The target was a cupin type-2 domain-containing protein from Actinomycetes, possibly a single domain of it. The site combined aromatic and aliphatic side chains on its strands with several aspartate-bearing loops and the C-terminal tail.

Target sequence: MTDPRLTATGDPDAPPGIGWDVIDLPGAPFTVARLSVAPGCTTPIDSHAVTEVWVVARGSGELRYDGAAGIRLTEGDAVRFVPPRTHQLVNDGTETMVVHSVYWLDAR

Starting nanobody: QVQLQESGGGLVQAGGSLRLSCAASGNISSSYVMGWYRQAPGKEREFVAGILKGVTAYADSVKGRFTISRDNAKNTVYLQMNSLKPEDTAVYYCAALLPNRPSDYWGQGTQVTVSS

This is the structural model for those sequences.
């Protein structure tokens, strides 16, 4: 097979309105994933040991970071989450918001 | 569905060692962060150690004393705890986590008690 396209694995346990599709890259120290948030939905509050970067691919919404509200994200914006700070995404719009994620564990 | 089961907890004197094991039922993809967390009475659950794709990370309070490792053939994660202190007393939980989702896989916990 010479097809360079990658296959994502969905999470069947994701909450209603939330999609989490993971692309595992054997041998790479990072993982690529896609988060989708349906209109009117809010992600759970998340905190983790990995460093994570989001890049907004479609739509807009409100990022709540480390308990603070009011960070507006729109297409093309990128953010970085440093452990163990919390984050949560609110889609207060009318279209599905899509965010690409890259995460990895920093040795420490 | 994945189920995690911890073992290896118990009572140990300060300065002693314990090895915790976390056996997983089913395959956990390499995208999951495997880790150990602990919760002492009256305190919030805190991160102890994590492993993802061969990279390890530790809380400052345990670095140099604890070592996380993973045996993929046995589908098991270990926490070697050396130079134990009374402040290490807690229920230790194994977890398999993916970022950005609420339902992670957690074990039921194993008690570690370090006497002075």
């Amino acid at each position: 097979m010479t097809d360079p396209r990658l296959t994502a694995t969905g999470d069947p346990d994701a909450p209603p309105g939330i999609g989490w599709d993971v692309i595992d890259l054997p041998g790479a120290p990072f993982t690529v994933a896609r988060l989708s948030v349906a209109p009117g939905c809010t992600t759970p509050i998340d905190s983790h040991a990995v460093t994570e970067v989001w890049v907004v691919a479609r739509g807009s919404g409100e990022l709540r970071y480390d308990g603070a509200a009011g960070i507006r994200l729109t297409e093309g914006d990128a953010v970085r989450f440093v452990p163990p700070r919390t984050h949560q995404l609110v889609n207060d719009g009318t279209e599905t918001m899509v965010v690409h994620s890259v995460y990895w564990l920093d040795a420490r | 569905q994945v189920q995690l089961q911890e073992s290896g907890g118990g009572l140990v004197q300060a300065g002693g060692s314990l090895r915790l094991s976390c056996a997983a039922s089913g395959n956990i993809s390499s995208s999951y962060v495997m880790g150990w967390y602990r919760q002492a009475p009256g305190k919030e659950r805190e991160f102890v150690a994590g492993i993802l794709k061969g990279v390890t990370a530790y809380a400052d309070s345990v670095k140099g004393r604890f070592t996380i490792s993973r045996d993929n053939a046995k589908n098991t994660v270990y926490l070697q705890m050396n130079s134990l202190k009374p402040e290490d007393t807690a229920v230790y939980y194994c977890a398999a986590l993916l970022p950005n989702r609420p339902s992670d896989y957690w074990g039921q916990g194993t008690q570690v008690t370090v006497s002075s």

All structures and outcomes here were computed, so treat them as plausible predictions that no experiment has checked. Each design was made from, and compared with, the best binder so far, which I call the template.

Once Leu52 to Asp and Asn100 to Tyr were made, the predicted interaction was undermined. In CDR2, Leu52 had rested against target Tyr103, Trp104 and Leu105, whereas the charged Asp reached only Leu105. In CDR3, Tyr100 lacked the hydrogen bonds Asn had made to target Glu52 and His87. Either loss could have been responsible.

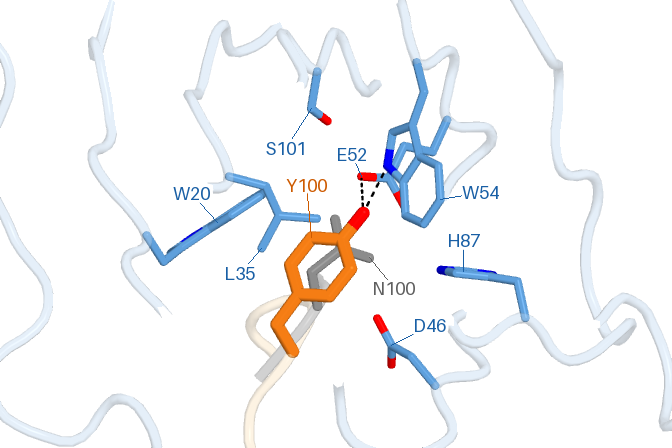
Asn100 to Tyr, with the old side chain gray, the new one orange, and target residues including Trp20, Glu52 and His87 blue. These views use one predicted model apiece and draw its polar contacts as dashes; only those that persist from model to model count as bonds in the text.

Leu98 to Met, in CDR3, had a favorable predicted effect on binding, and this design became the template. Leu had only grazed target Trp20 and Tyr103, while Met packed against target Val22, perhaps because an unbranched chain reaches farther. Neighboring binder Pro99 also gained contact with target Val50 and Glu52.

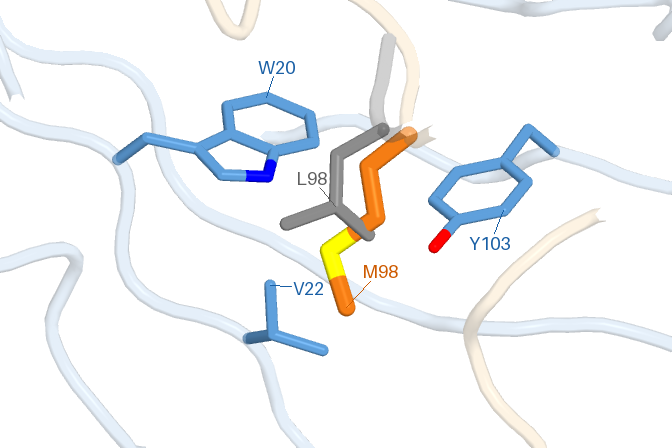
Leu98 to Met, with target Trp20, Val22 and Tyr103.

For Ser103 to Tyr, in CDR3, the modelled binding outlook was negative. The small Ser had sat against target Asp13, which the ring hardly reached. Binder Lys53 and Met98 also lost contacts, suggesting that the extra bulk disturbed the wider fit.

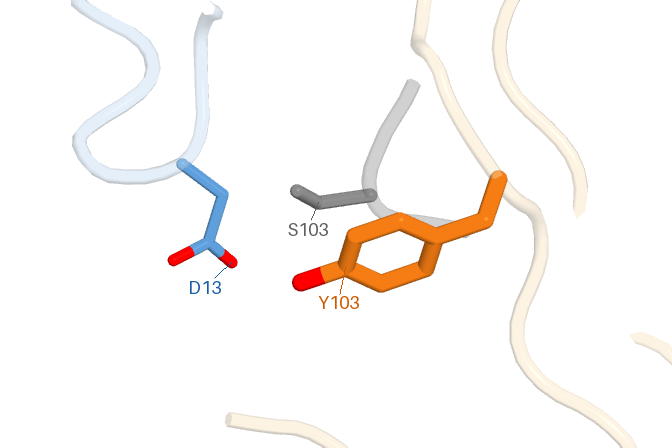
Ser103 to Tyr, with target Asp13.

With Ser29 to Thr in CDR1 and Tyr105 to Ala in CDR3, the predicted interaction was about the same, and the template stayed. Position 29 only brushed target Asp24 either way, and position 105 had no consistent partner. Binder Met98 lost target Val22 without evident cost, so that contact alone may not explain the earlier gain.

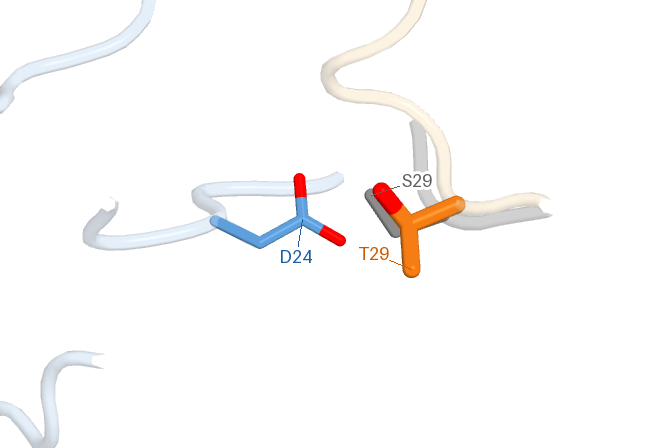
Ser29 to Thr, with target Asp24.

Lys53 to Trp, in CDR2, had a strongly unfavorable effect on computed binding. Lys had hydrogen-bonded to the backbone of target Leu25, Ala28 and Phe30. Trp traded these bonds for packing on target Asp24 and Pro26 and a hydrogen bond to Thr31. This loop probably suited an ammonium group, which can serve several carbonyls at once as an indole cannot.

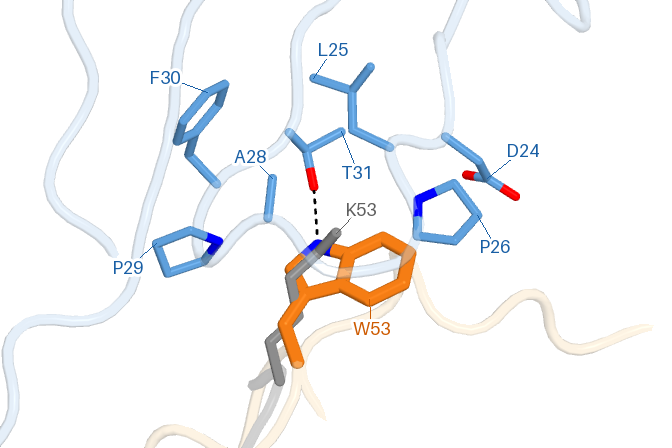
Lys53 to Trp, with target Asp24, Leu25, Pro26, Ala28, Phe30 and Thr31.

For Tyr58 to Phe, in CDR2, the predicted outlook was neutral, and the substitution was not kept. Both residues held target Arg108 through a backbone-to-backbone hydrogen bond, which presumably made the hydroxyl dispensable.

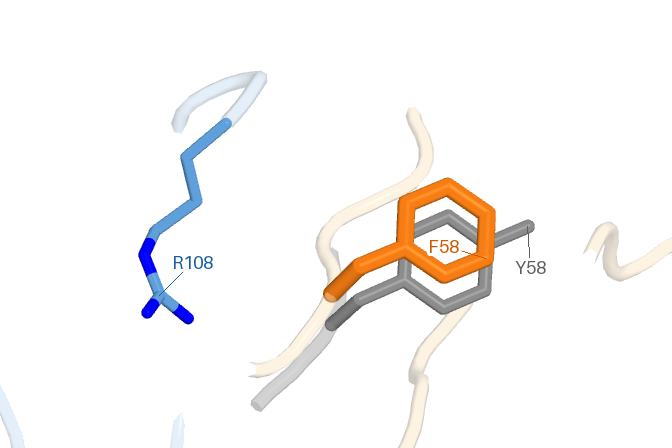
Tyr58 to Phe, with target Arg108.

Once Ser29 to Lys and Thr56 to Gly were made, the modelled interaction weakened. Both positions were peripheral before and after, 29 near target Asp24 and 56 near the tail. However, binder Tyr58 lost its bond to target Arg108, and binder Ser31 its bond to Asp24. Glycine may have loosened CDR2, though it was not tested alone.

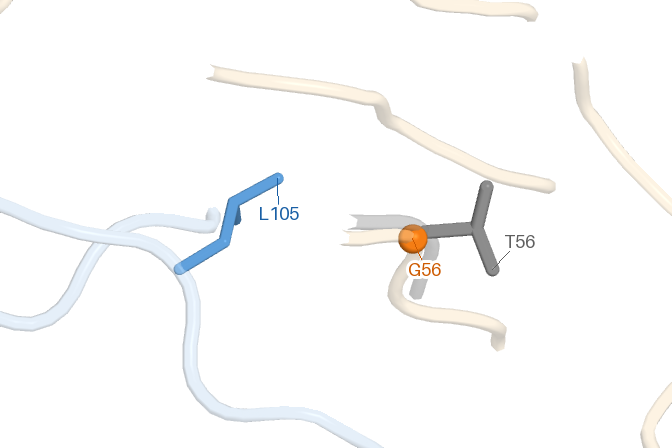
Thr56 to Gly, with target Leu105.

Ser31 to Arg, in CDR1, was unfavorable for predicted binding. Arg might seem a natural partner for target Asp24, but it lay against target Val22 and gave up serine's hydrogen bond to the acid. The backbone bond to target Tyr103 survived. A short, well-placed donor apparently mattered more than opposite charge.

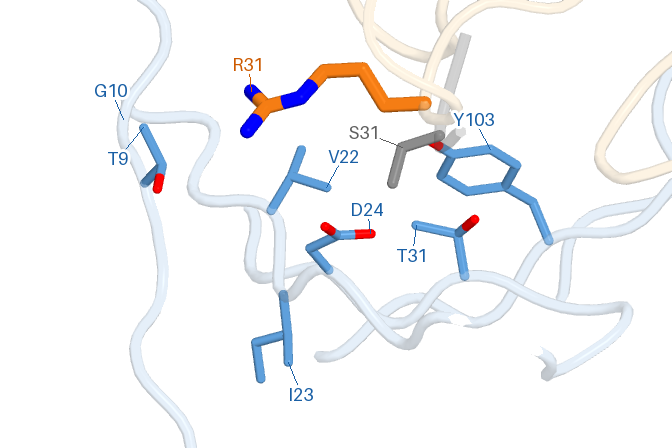
Ser31 to Arg, with target Val22, Asp24 and Tyr103.

For Ser31 to Tyr with Ala57 to Ile, the computed outlook was negative. Tyr packed against target Val22, Asp24 and Thr31 but made no hydrogen bond to Asp24. In CDR2, Ile kept alanine's contact with target Leu105 but lost Arg108, as did binder Tyr58's backbone bond and binder Lys63. The branched side chain may have displaced the tail.

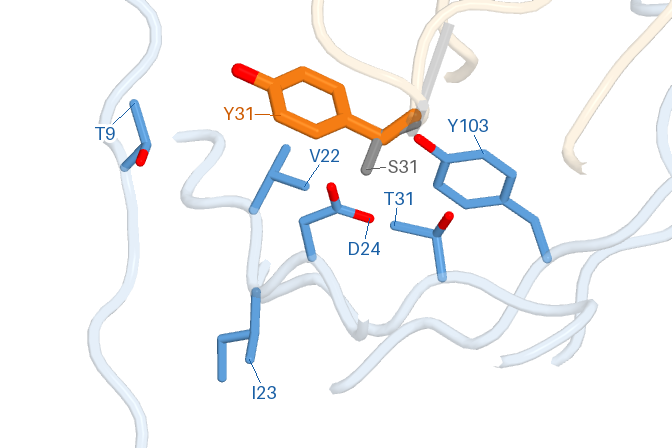
Ser31 to Tyr, with target Val22, Asp24 and Thr31.

Once Val33 to Phe and Pro102 to Ile were made, the predicted interaction strengthened, and both entered the template. In CDR1, Val had scarcely reached target Val50, while Phe covered Ala49, Val50 and Leu105. In CDR3, Ile exchanged proline's contact with target Pro15 for Asp11, Ala14 and Trp20. The added packing seemingly outweighed a lost salt bridge between binder Arg101 and target Asp11.

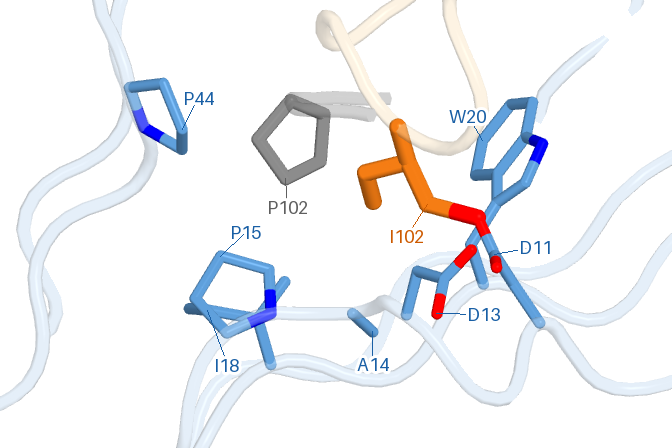
Pro102 to Ile, with target Asp11, Ala14, Pro15 and Trp20.

Gly50 to Pro with Val55 to Asp, both in CDR2, had an unfavorable predicted effect. Pro added packing on target Ala49 and Leu105, but Asp lost valine's contact with target Ala107, and binder Tyr58 and Lys63 lost their hold on target Arg108. A charge beside the tail's nonpolar residues or a backbone constrained by proline could explain it.

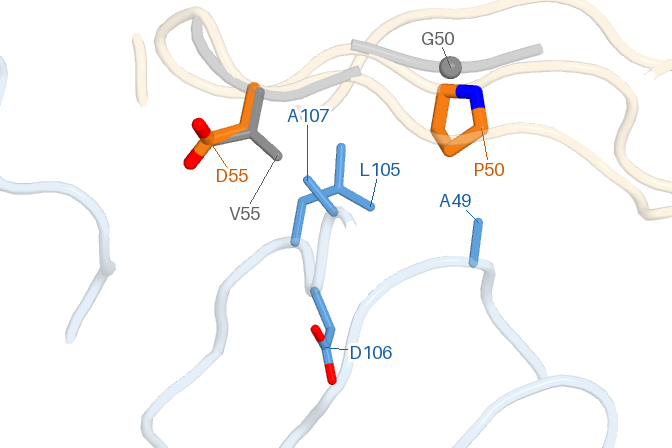
Val55 to Asp and Gly50 to Pro, with target Ala49, Leu105, Asp106 and Ala107.

For Ile102 to Ser, the modelled outlook was neutral, and Ile stayed. Ser gave up the packing on target Asp11, Ala14 and Trp20 and merely skimmed Asp13 and Pro15. That tolerance hinted that Phe33, or simply removing proline, had mattered more than isoleucine's contacts.

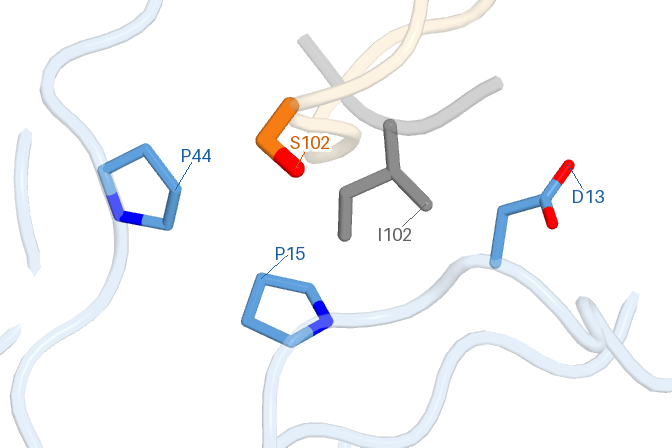
Ile102 to Ser, with the old binder laid onto the new pose beside target Asp13, Pro15 and Pro44.

Once Gly50 to Ser and Ile102 to Asp were made, the predicted interaction was severely undermined. No reliable binding arrangement emerged, so contacts could not explain it. Gly50 had been close to target Leu105, and Ile102 against the loop carrying target Asp11 and Asp13. Repulsion between acids was plausible but unproven.

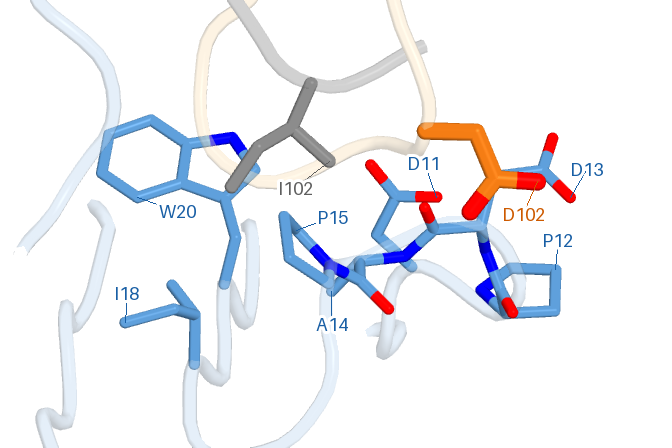
Ile102 to Asp, laid onto the template's pose beside target Asp11, Asp13 and Trp20.

Ser31 to Gly with Leu52 to Gly was strongly unfavorable for computed binding. Gly31 kept the backbone bond to target Tyr103 but had no hydroxyl for Asp24. Gly52 lost nearly all of leucine's packing on target Tyr103, Trp104 and Leu105. Adjacent binder Lys53 also lost its salt bridge to target Asp24 and bonds to Ala28 and Phe30, so the missing side chains may have helped position it.

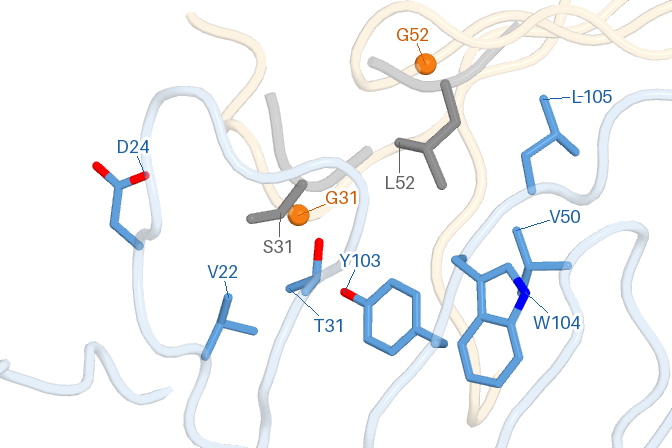
Ser31 to Gly and Leu52 to Gly, with target Asp24, Tyr103, Trp104 and Leu105.

For Leu52 to Phe with Leu97 to Tyr, the predicted outlook was positive, and the pair was carried forward. Phe retained leucine's partners and added target Phe30. In CDR3, Leu97 had lacked a stable contact, whereas Tyr lay against target His48 and hydrogen-bonded to the backbone of Ala49. Both rings appeared to span gaps the leucines had left.

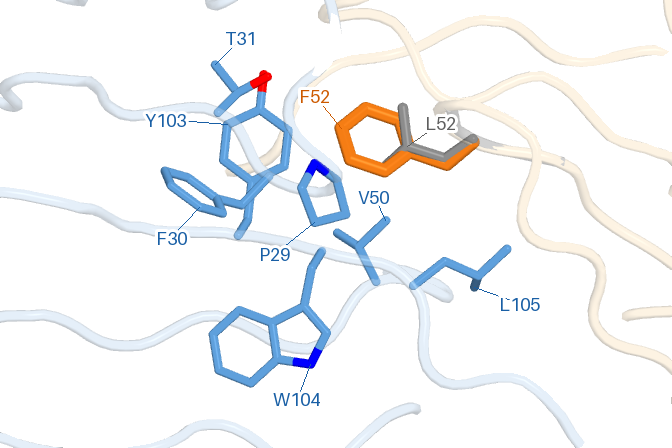
Leu52 to Phe, with target Phe30, Tyr103, Trp104 and Leu105.

Once Phe52 to Leu and Ile102 to Pro were made, the modelled interaction weakened. Leu lost target Phe30, and Pro kept target Pro15 but lost Asp11, Ala14 and Trp20. Binder Tyr97 was still present, so at least one of the reverted positions mattered in its own right.

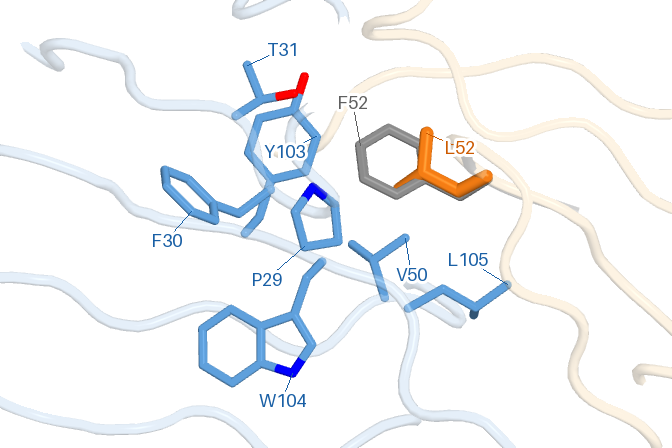
Phe52 to Leu, with target Phe30, Tyr103, Trp104 and Leu105.

The best design therefore carried Val33 to Phe, Leu52 to Phe, Leu97 to Tyr, Leu98 to Met and Pro102 to Ile. It was predicted to be far better than the start, with a confidently modelled interface.

Final sequence: QVQLQESGGGLVQAGGSLRLSCAASGNISSSYFMGWYRQAPGKEREFVAGIFKGVTAYADSVKGRFTISRDNAKNTVYLQMNSLKPEDTAVYYCAAYMPNRISDYWGQGTQVTVSS

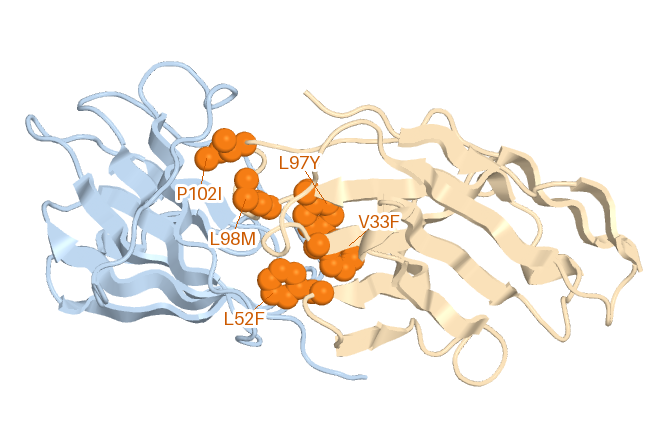
The final complex, with the target pale blue, the binder pale orange and the substituted side chains as orange spheres.

Overall, the predictions favored precise polar anchors surrounded by nonpolar packing. The binder's anchors were Lys53 for target Asp24 and the adjoining loop backbone, Ser30 and Ser31 for that same acid, and Asn100 for target Glu52 and His87. For packing, the best design used aromatics at binder positions 33, 52 and 97, although each arrived in a paired change, with Met98 and Pro99 against target Trp20. The target's tail was held by the binder's compact Val55 and Ala57 and the backbone of position 58, where Tyr or Phe served. Binder position 102 accepted Ile or Ser.

The predictions argued against Trp at binder position 53, Arg at 31 and Tyr at 103. Less certainly, since the evidence came from pairs, they disfavored Asp at 52, 55 or 102, Gly at 31, 52 or 56, replacing Gly50, and extra bulk at 57 or 100.